Substitutions in a minibinder against a Micromonosporaceae lipocalin-like protein

The target is a lipocalin-like domain-containing protein from Micromonosporaceae, and the sequence used may represent one domain of it. Its site comprises a strand available for backbone pairing, the loop that follows, and a neighboring, largely hydrophobic helix face.

Target sequence: MQRGTRQMSARVTRCRHHRSMDVEQVVGSFVVEIGFRQAWPFLGLCDNRPTPAQEARLYIDASWTLEVATSAKGTAGDDIAWLTAAIALNGRTIDTARVYDDGSLSLRTDTGITLVVSGELEPDTTGEAWRLTSWHSR

Starting 82-residue minibinder: MSLEELVKKLIEVYEENKDDFDEIMKEAKKEKKKKGKPGPDDEGDDLLLIFYVFYSSSGDLVVRFIIKSPDGYTYKLIRLTN

A model of the two together, with the target as the first chain:
Amino acid sequence: MQRGTRQMSARVTRCRHHRSMDVEQVVGSFVVEIGFRQAWPFLGLCDNRPTPAQEARLYIDASWTLEVATSAKGTAGDDIAWLTAAIALNGRTIDTARVYDDGSLSLRTDTGITLVVSGELEPDTTGEAWRLTSWHSR
Amino acid sequence: MSLEELVKKLIEVYEENKDDFDEIMKEAKKEKKKKGKPGPDDEGDDLLLIFYVFYSSSGDLVVRFIIKSPDGYTYKLIRLTN
């Protein structure tokens, strides 16, 4: 995307960046942390083993929606909106994880709560709209 | 405890500590523009964990957040569940 050709739309760039991660690897993990890391809205995910061998970290840098009994939405910079909405995710298990063609991330929990993070870059976005990472903790 | 009660308590904790939270968040927003998000090799070890809610080993829902002090940072822990 950063070649000498005309920069493709943010949608194409977002899709390539987001598809570098296999988001389905978080299926079966549960939410152990919500909050902020370095000002990004953040979820910490942990596998369901007695001694967790893998953790995943979701950093949000774009608009998001969270569907529960009452919908919530916000931008990455709306700190109180994230905290008050995301607390519903605490302790929930991820049943479904998908990345759509437009670069959006969708996570659905065992209780039917669905988080969607937009794949569109915003002026304040640092790099990609969201990033899901994993690491070994042994 | 109901989700509505948890949200109310979380808002109370946030509002009671808003000045400390806003100060730290302002600093963190400057740092994120310099560093960007962690990659697979970084894993976020050098990122400041500012404010988060988690389940303790006893099953209580707890808020941890950073307070700036003269010597650096300290943490507060507040139990949200009864």

Initially, the binder's first helix lies against target Ile80, Leu83, Thr84 and Ile87, while its first strand pairs with target Ile34 and Phe36. The binder loop connecting them passes target Gln38, Tyr59 and Trp135. All structures and binding outcomes described here come from computational prediction, not measurement.

1. K29Y+E31K ranks about level with the starting design, which remains the current lead. In the binder helix, Tyr29 still touches target Ala39 and adds a hydrogen bond to target Asp79, while position 31 lets go of target Gln38. A backbone hydrogen bond from binder Leu48 also disappears, so gains and losses may cancel.

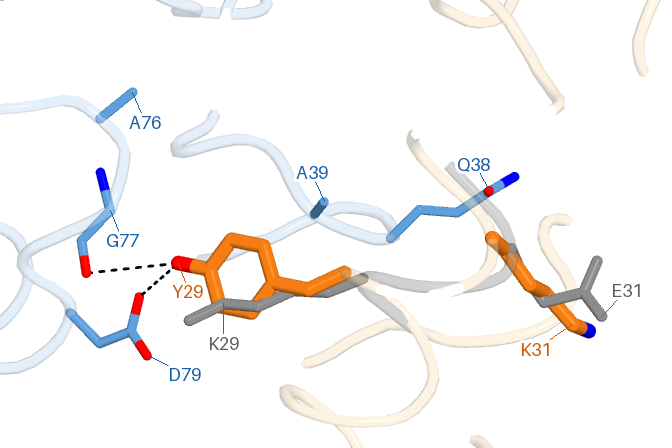
K29Y+E31K near target Gln38, Ala39 and Asp79, with old side chains gray, new ones orange and target residues blue. Here and below, any dashes link polar atoms that lie close in one sampled model; a bond that most other predictions lack is treated as absent in the text.

2. K29R+L61I leaves the prediction essentially unchanged. Binder Arg29 trades contact with target Ala39 for a salt bridge to target Asp79, and Ile61, in the binder's second strand, loses touch with target Ile87. The new charge pair is chemically reasonable but brings no net benefit in this combination.

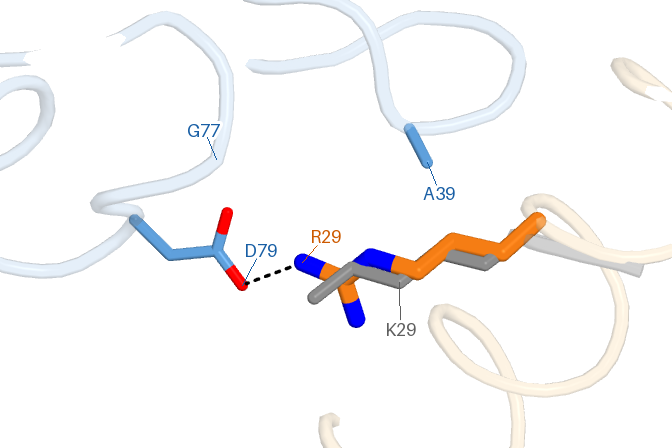
K29R with target Ala39, Gly77 and Asp79.

3. L48M+F51I comes out neither ahead nor behind. The binder shifts, and its Ile51 pairs with the backbone of target Ile34 instead of Phe36 while staying against target Leu83. In the binder loop, Met48 exchanges a backbone bond to target Gln38 for contact with target Arg37 and Phe42. The site appears to tolerate more than one strand alignment.

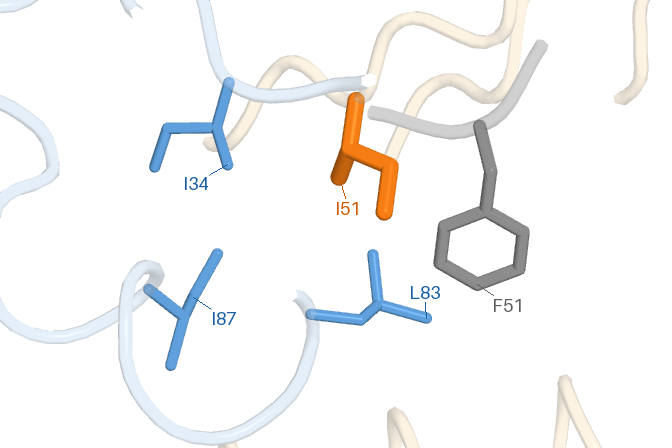
F51I with target Ile34, Leu83 and Ile87, the old binder laid onto the new pose.

4. E43V+V53S ranks on a par with the current lead. Binder loop position 43 moves from target Trp135 to Arg138. In the binder strand, Ser53 gives up both packing and backbone pairing with target Ile34 but hydrogen-bonds to target Asn90, which may compensate.

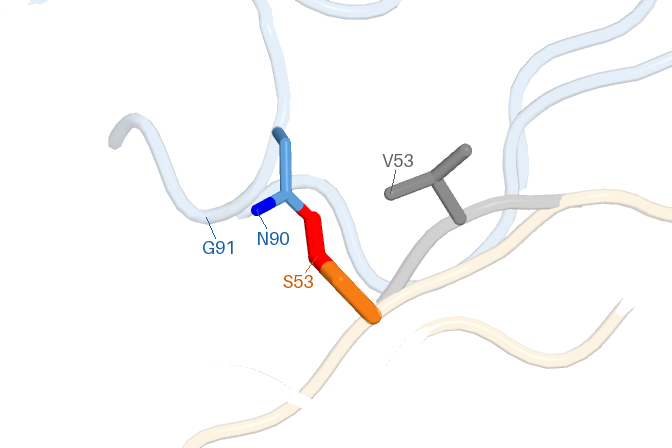
V53S with target Asn90 and Gly91, the old binder laid onto the new pose.

5. L6M+K29A is expected to bind about as well as the starting design, which is still the current lead. Binder Met6 makes fuller contact with target Ile87, whereas the short Ala29 only grazes target Ala39. With tyrosine, arginine and alanine all tolerated, binder position 29 seems to matter little.

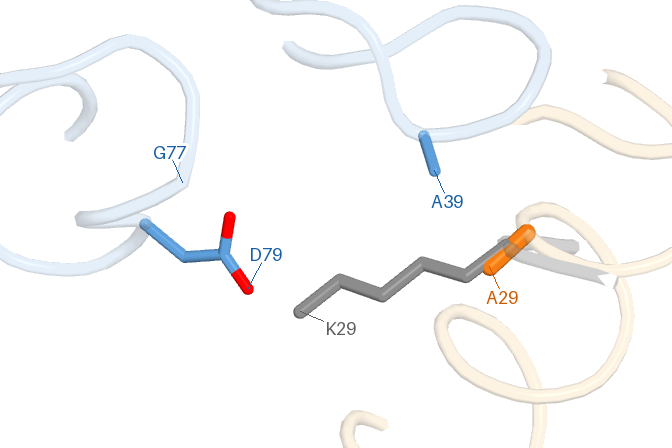
K29A beside target Ala39, Gly77 and Asp79.

6. E43D+L47E comes out ahead in the prediction and becomes the current lead. In the binder loop, Asp43 stays against target Trp135 and gains a salt bridge and a backbone hydrogen bond to target Arg57. Binder Glu47 loses the leucine's contacts with target Gln38 and Tyr59, while binder Lys32 picks up target Ala39, Asp124 and Thr126. The shorter acid at 43 plausibly positions its charge better, although neither substitution is tested alone.

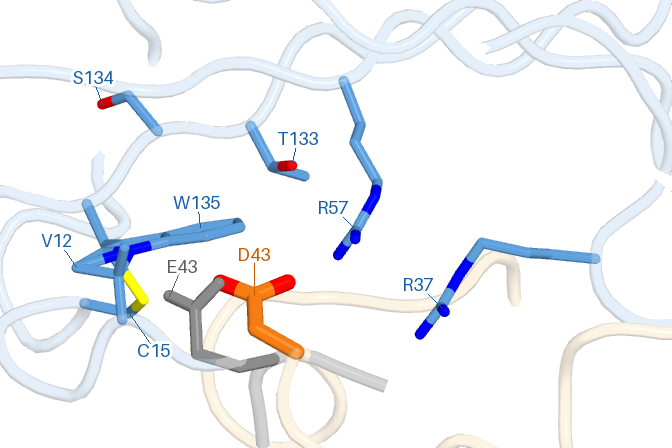
E43D with target Arg37, Arg57 and Trp135.

7. L48K+Y55L ranks worse than the current lead. Binder Lys48 keeps the backbone bond to target Gln38 but no longer rests against that residue or target Arg37, whose positive charge may disfavor a lysine. Binder Leu55 loses the tyrosine's contacts with target Asn90 and Gly91. Either loss could outweigh the new salt bridges from binder Glu47 to target Arg37 and Arg57.

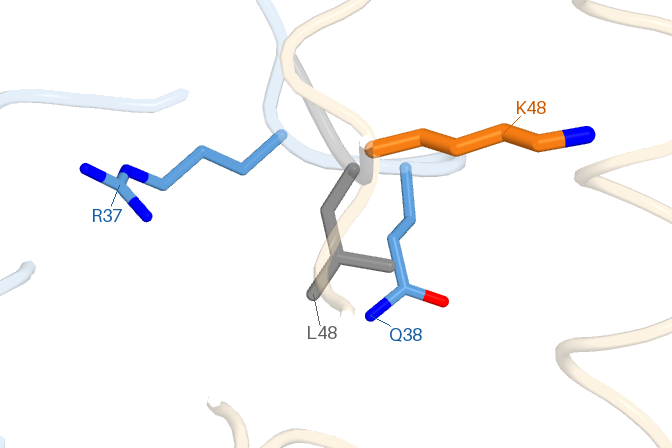
L48K beside target Arg37 and Gln38.

8. With G44F, the candidate is expected to be a weaker binder. The new ring reaches target Arg57, where glycine makes no lasting contact, but the surrounding binder loop loosens: Asp42 loses its backbone bond to target Arg37, and Asp43 leaves target Trp135. Glycine may permit a loop shape that phenylalanine disturbs.

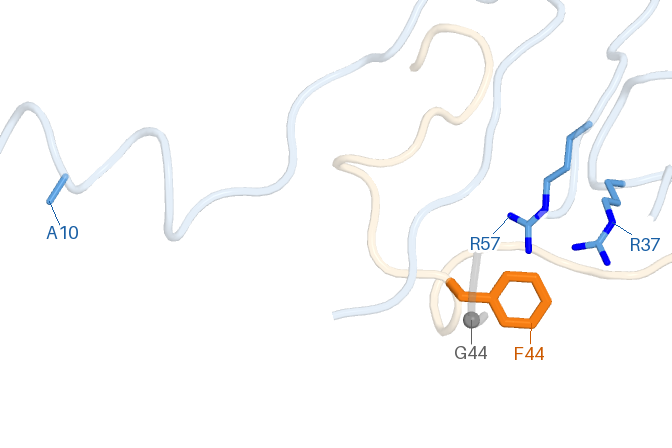
G44F with target Ala10, Arg37 and Arg57.

9. F21R+V53M falls far behind in the prediction. In the binder helix, Phe21 lies against target Phe36 and Asp79, whereas Arg21 holds neither, despite a charge complementary to the aspartate. Binder Met53 retains its pairing with target Ile34 and extends to target Ile87 and Asn90. Lost aromatic packing is a likely cause, but the larger residue at 53 may contribute.

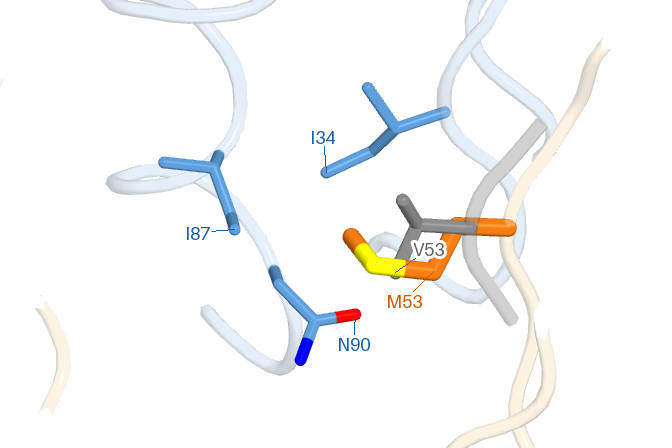
V53M among target Ile34, Ile87 and Asn90.

10. D43E+L48Y ranks worse. Restoring glutamate at binder position 43 gives a hydrogen bond to target Trp135 but removes both links to target Arg57. Binder Tyr48 holds target Gln38 but leaves target Arg37. The result fits a preference for aspartate at 43, without separating it from the tyrosine's effect.

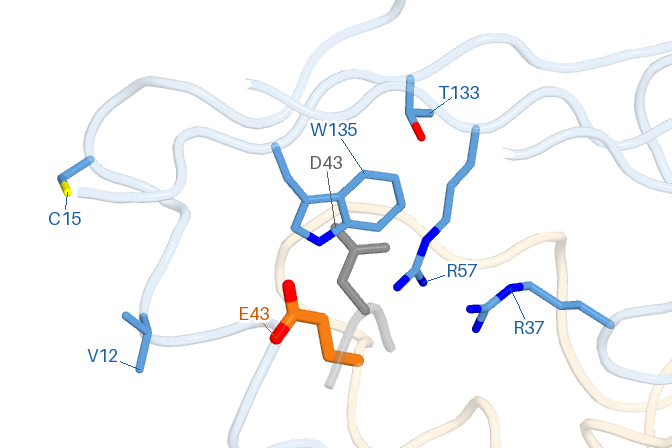
D43E with target Arg37, Arg57 and Trp135.

11. L10M+P40T comes out behind the current lead. Met10 in the binder helix keeps target Ile87 but loses Leu83, and binder loop position 40 moves from target Thr133 to His18. Nearby binder contacts with target Arg37 and Trp135 also lapse. Poorer helix packing, a loop freed from proline's constraint, or both could be responsible.

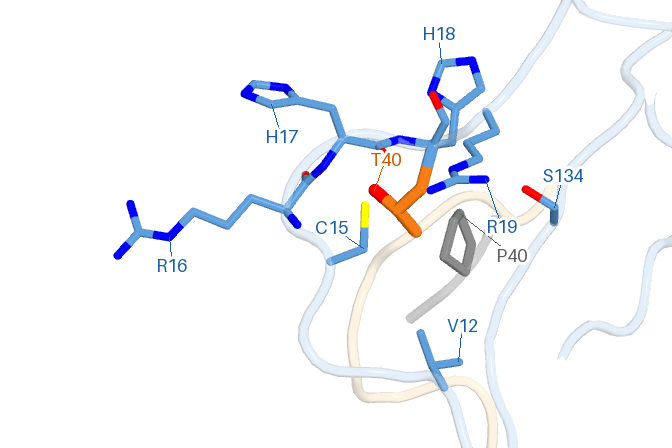
P40T near target His17, His18 and Ser134.

12. Y14I gives a candidate predicted to bind more weakly. Binder Ile14 touches target Ile80 and Leu83 just as tyrosine does, so the local contacts do not explain the result. Farther along the helix, binder Phe21 leaves target Phe36 and binder Lys32 loses a salt bridge to target Asp61, suggesting that the larger ring helps seat the helix.

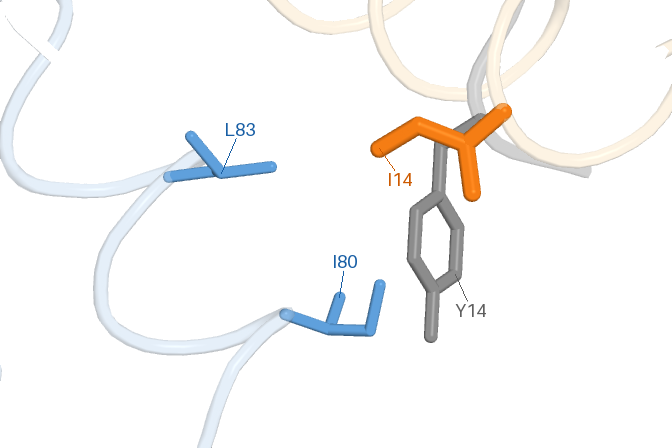
Y14I against target Ile80 and Leu83.

13. V53F ranks worse. Binder Phe53 preserves the pairing with target Ile34 and adds contact with target Leu83 and Ile87, but binder Lys32 parts from target Asp124 and Thr126, and binder Pro38 from target Trp40. Accommodating a bulky ring here may displace other parts of the interface, which would also fit the serine and methionine candidates.

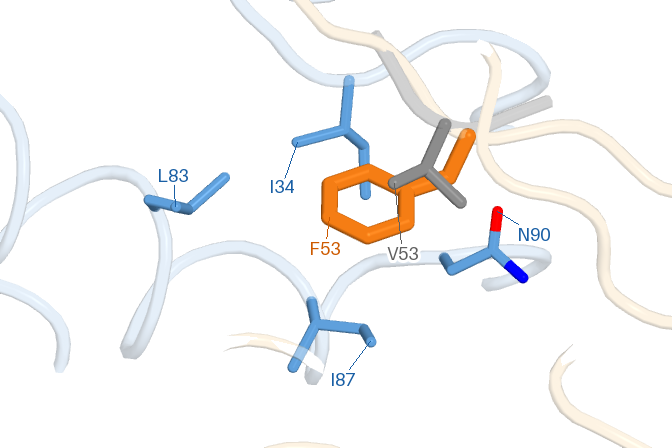
V53F among target Ile34, Leu83 and Ile87.

14. D46E+L80Y comes out behind in the prediction. Neither acid at binder position 46 engages the target consistently, and binder Tyr80 loses only the leucine's marginal contact with target Ile87. Binder Lys32 and Pro38 shed some packing, but the contacts at the substituted positions offer no clear explanation.

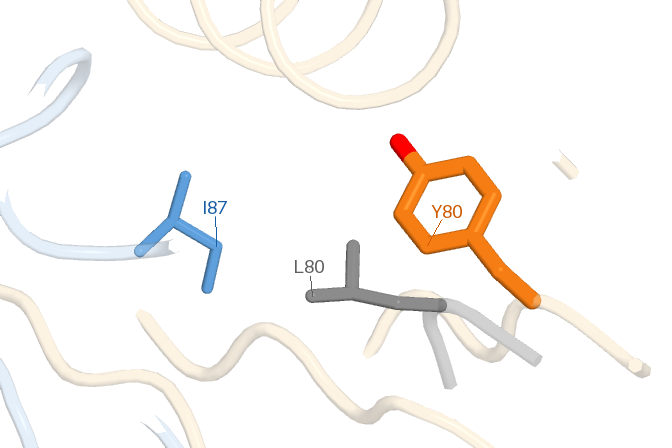
L80Y with target Ile87.

15. G39P ranks better and joins E43D+L47E in the current lead. Where glycine only brushes target Arg131 and Thr133, binder Pro39 lies against target Gln38 and forms a backbone hydrogen bond to target Arg37. Proline restricts the backbone and may hold the loop in a shape suited to this surface. The gain belongs to this one substitution, and comes despite some lost contacts at binder Lys32 and Lys37.

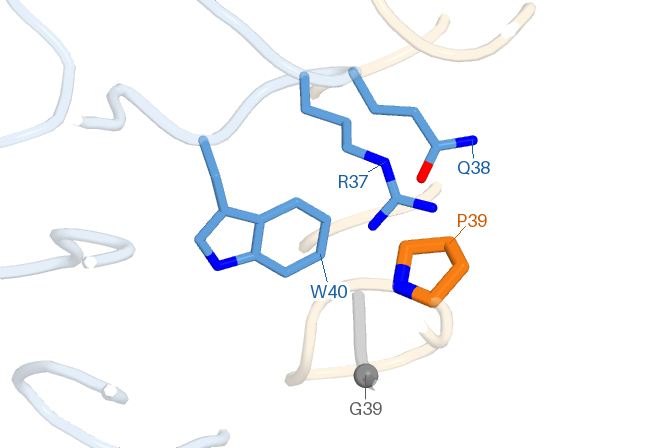
G39P with target Arg37, Gln38 and Trp40, the old binder laid onto the new pose.

16. M25K+L49K is expected to be a stronger binder and is carried forward as the current lead. In the binder helix, Lys25 leaves target Phe36, keeps Ala39 and forms a salt bridge to target Asp79, which binder Lys29 relinquishes. Binder Lys49 still lies against target Arg37 and Phe42 and adds a salt bridge to target Glu33, though it approaches the like charge of target Arg57. Lysine plausibly suits both places because its carbon chain packs while its tip reaches an acid; the individual contributions are unresolved.

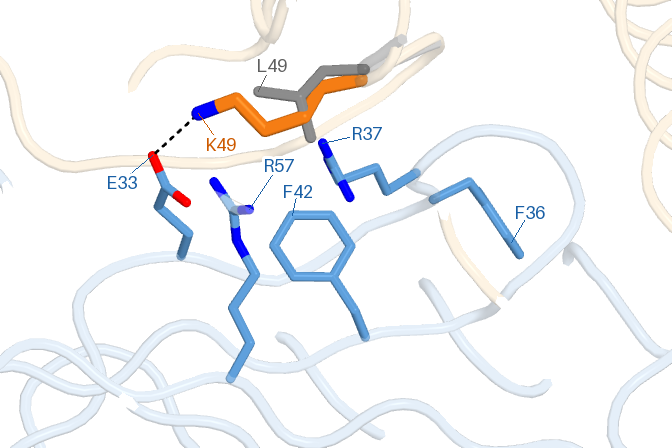
L49K with target Glu33, Arg37, Phe42 and Arg57.

17. F51Y ranks far worse and is not retained. In the current lead, binder Phe51 pairs with the backbone of target Phe36 and rests against target Leu83. The candidate cannot be placed reliably on the target, so its contacts are unknown. Since isoleucine is tolerated here in candidate 3, the added hydroxyl may be too polar or too long for this hydrophobic spot.

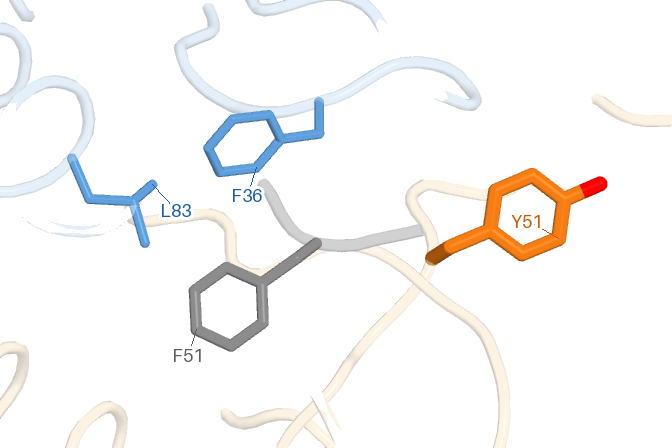
F51Y with target Phe36 and Leu83, the variant laid onto the earlier design's pose.

The best design overall is candidate 16, which carries M25K+G39P+E43D+L47E+L49K. It ranks far better than the starting design, and its interface is predicted with confidence.

Final sequence: MSLEELVKKLIEVYEENKDDFDEIKKEAKKEKKKKGKPPPDDDGDDELKIFYVFYSSSGDLVVRFIIKSPDGYTYKLIRLTN

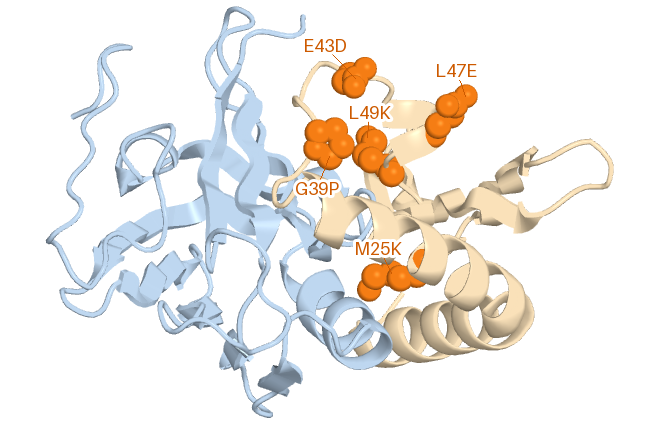
The whole final complex, with the target pale blue, the binder pale orange and side chains that differ from the start as orange spheres.

Against this target, the predictions favor a paired strand and a hydrophobic helix face, bordered by complementary charges. Binder Ile50, Phe51 and Val53 pair with the backbone of target Phe36 and Ile34, with a nonpolar side chain preferred at 51 and a small one at 53. Binder Leu10 and Tyr14 cover the target helix around Leu83, and binder Phe21 meets target Phe36. Lysines at binder positions 25 and 49, favored as a pair, reach target Asp79 and Glu33, while binder Lys32 meets target Asp61.

In the connecting loop, the predictions favor proline at 39, glycine at 44 and acids facing target Arg37 and Arg57. Binder Asp41 and Asp45 supply those salt bridges in the final model, rather than Asp43, so the loop's shape and charge may matter more than any one pairing. The single substitutions argue against tyrosine at binder position 51, phenylalanine at 44 or 53, and isoleucine at 14. Less directly, the paired ones caution against arginine at 21 and lysine or tyrosine at 48.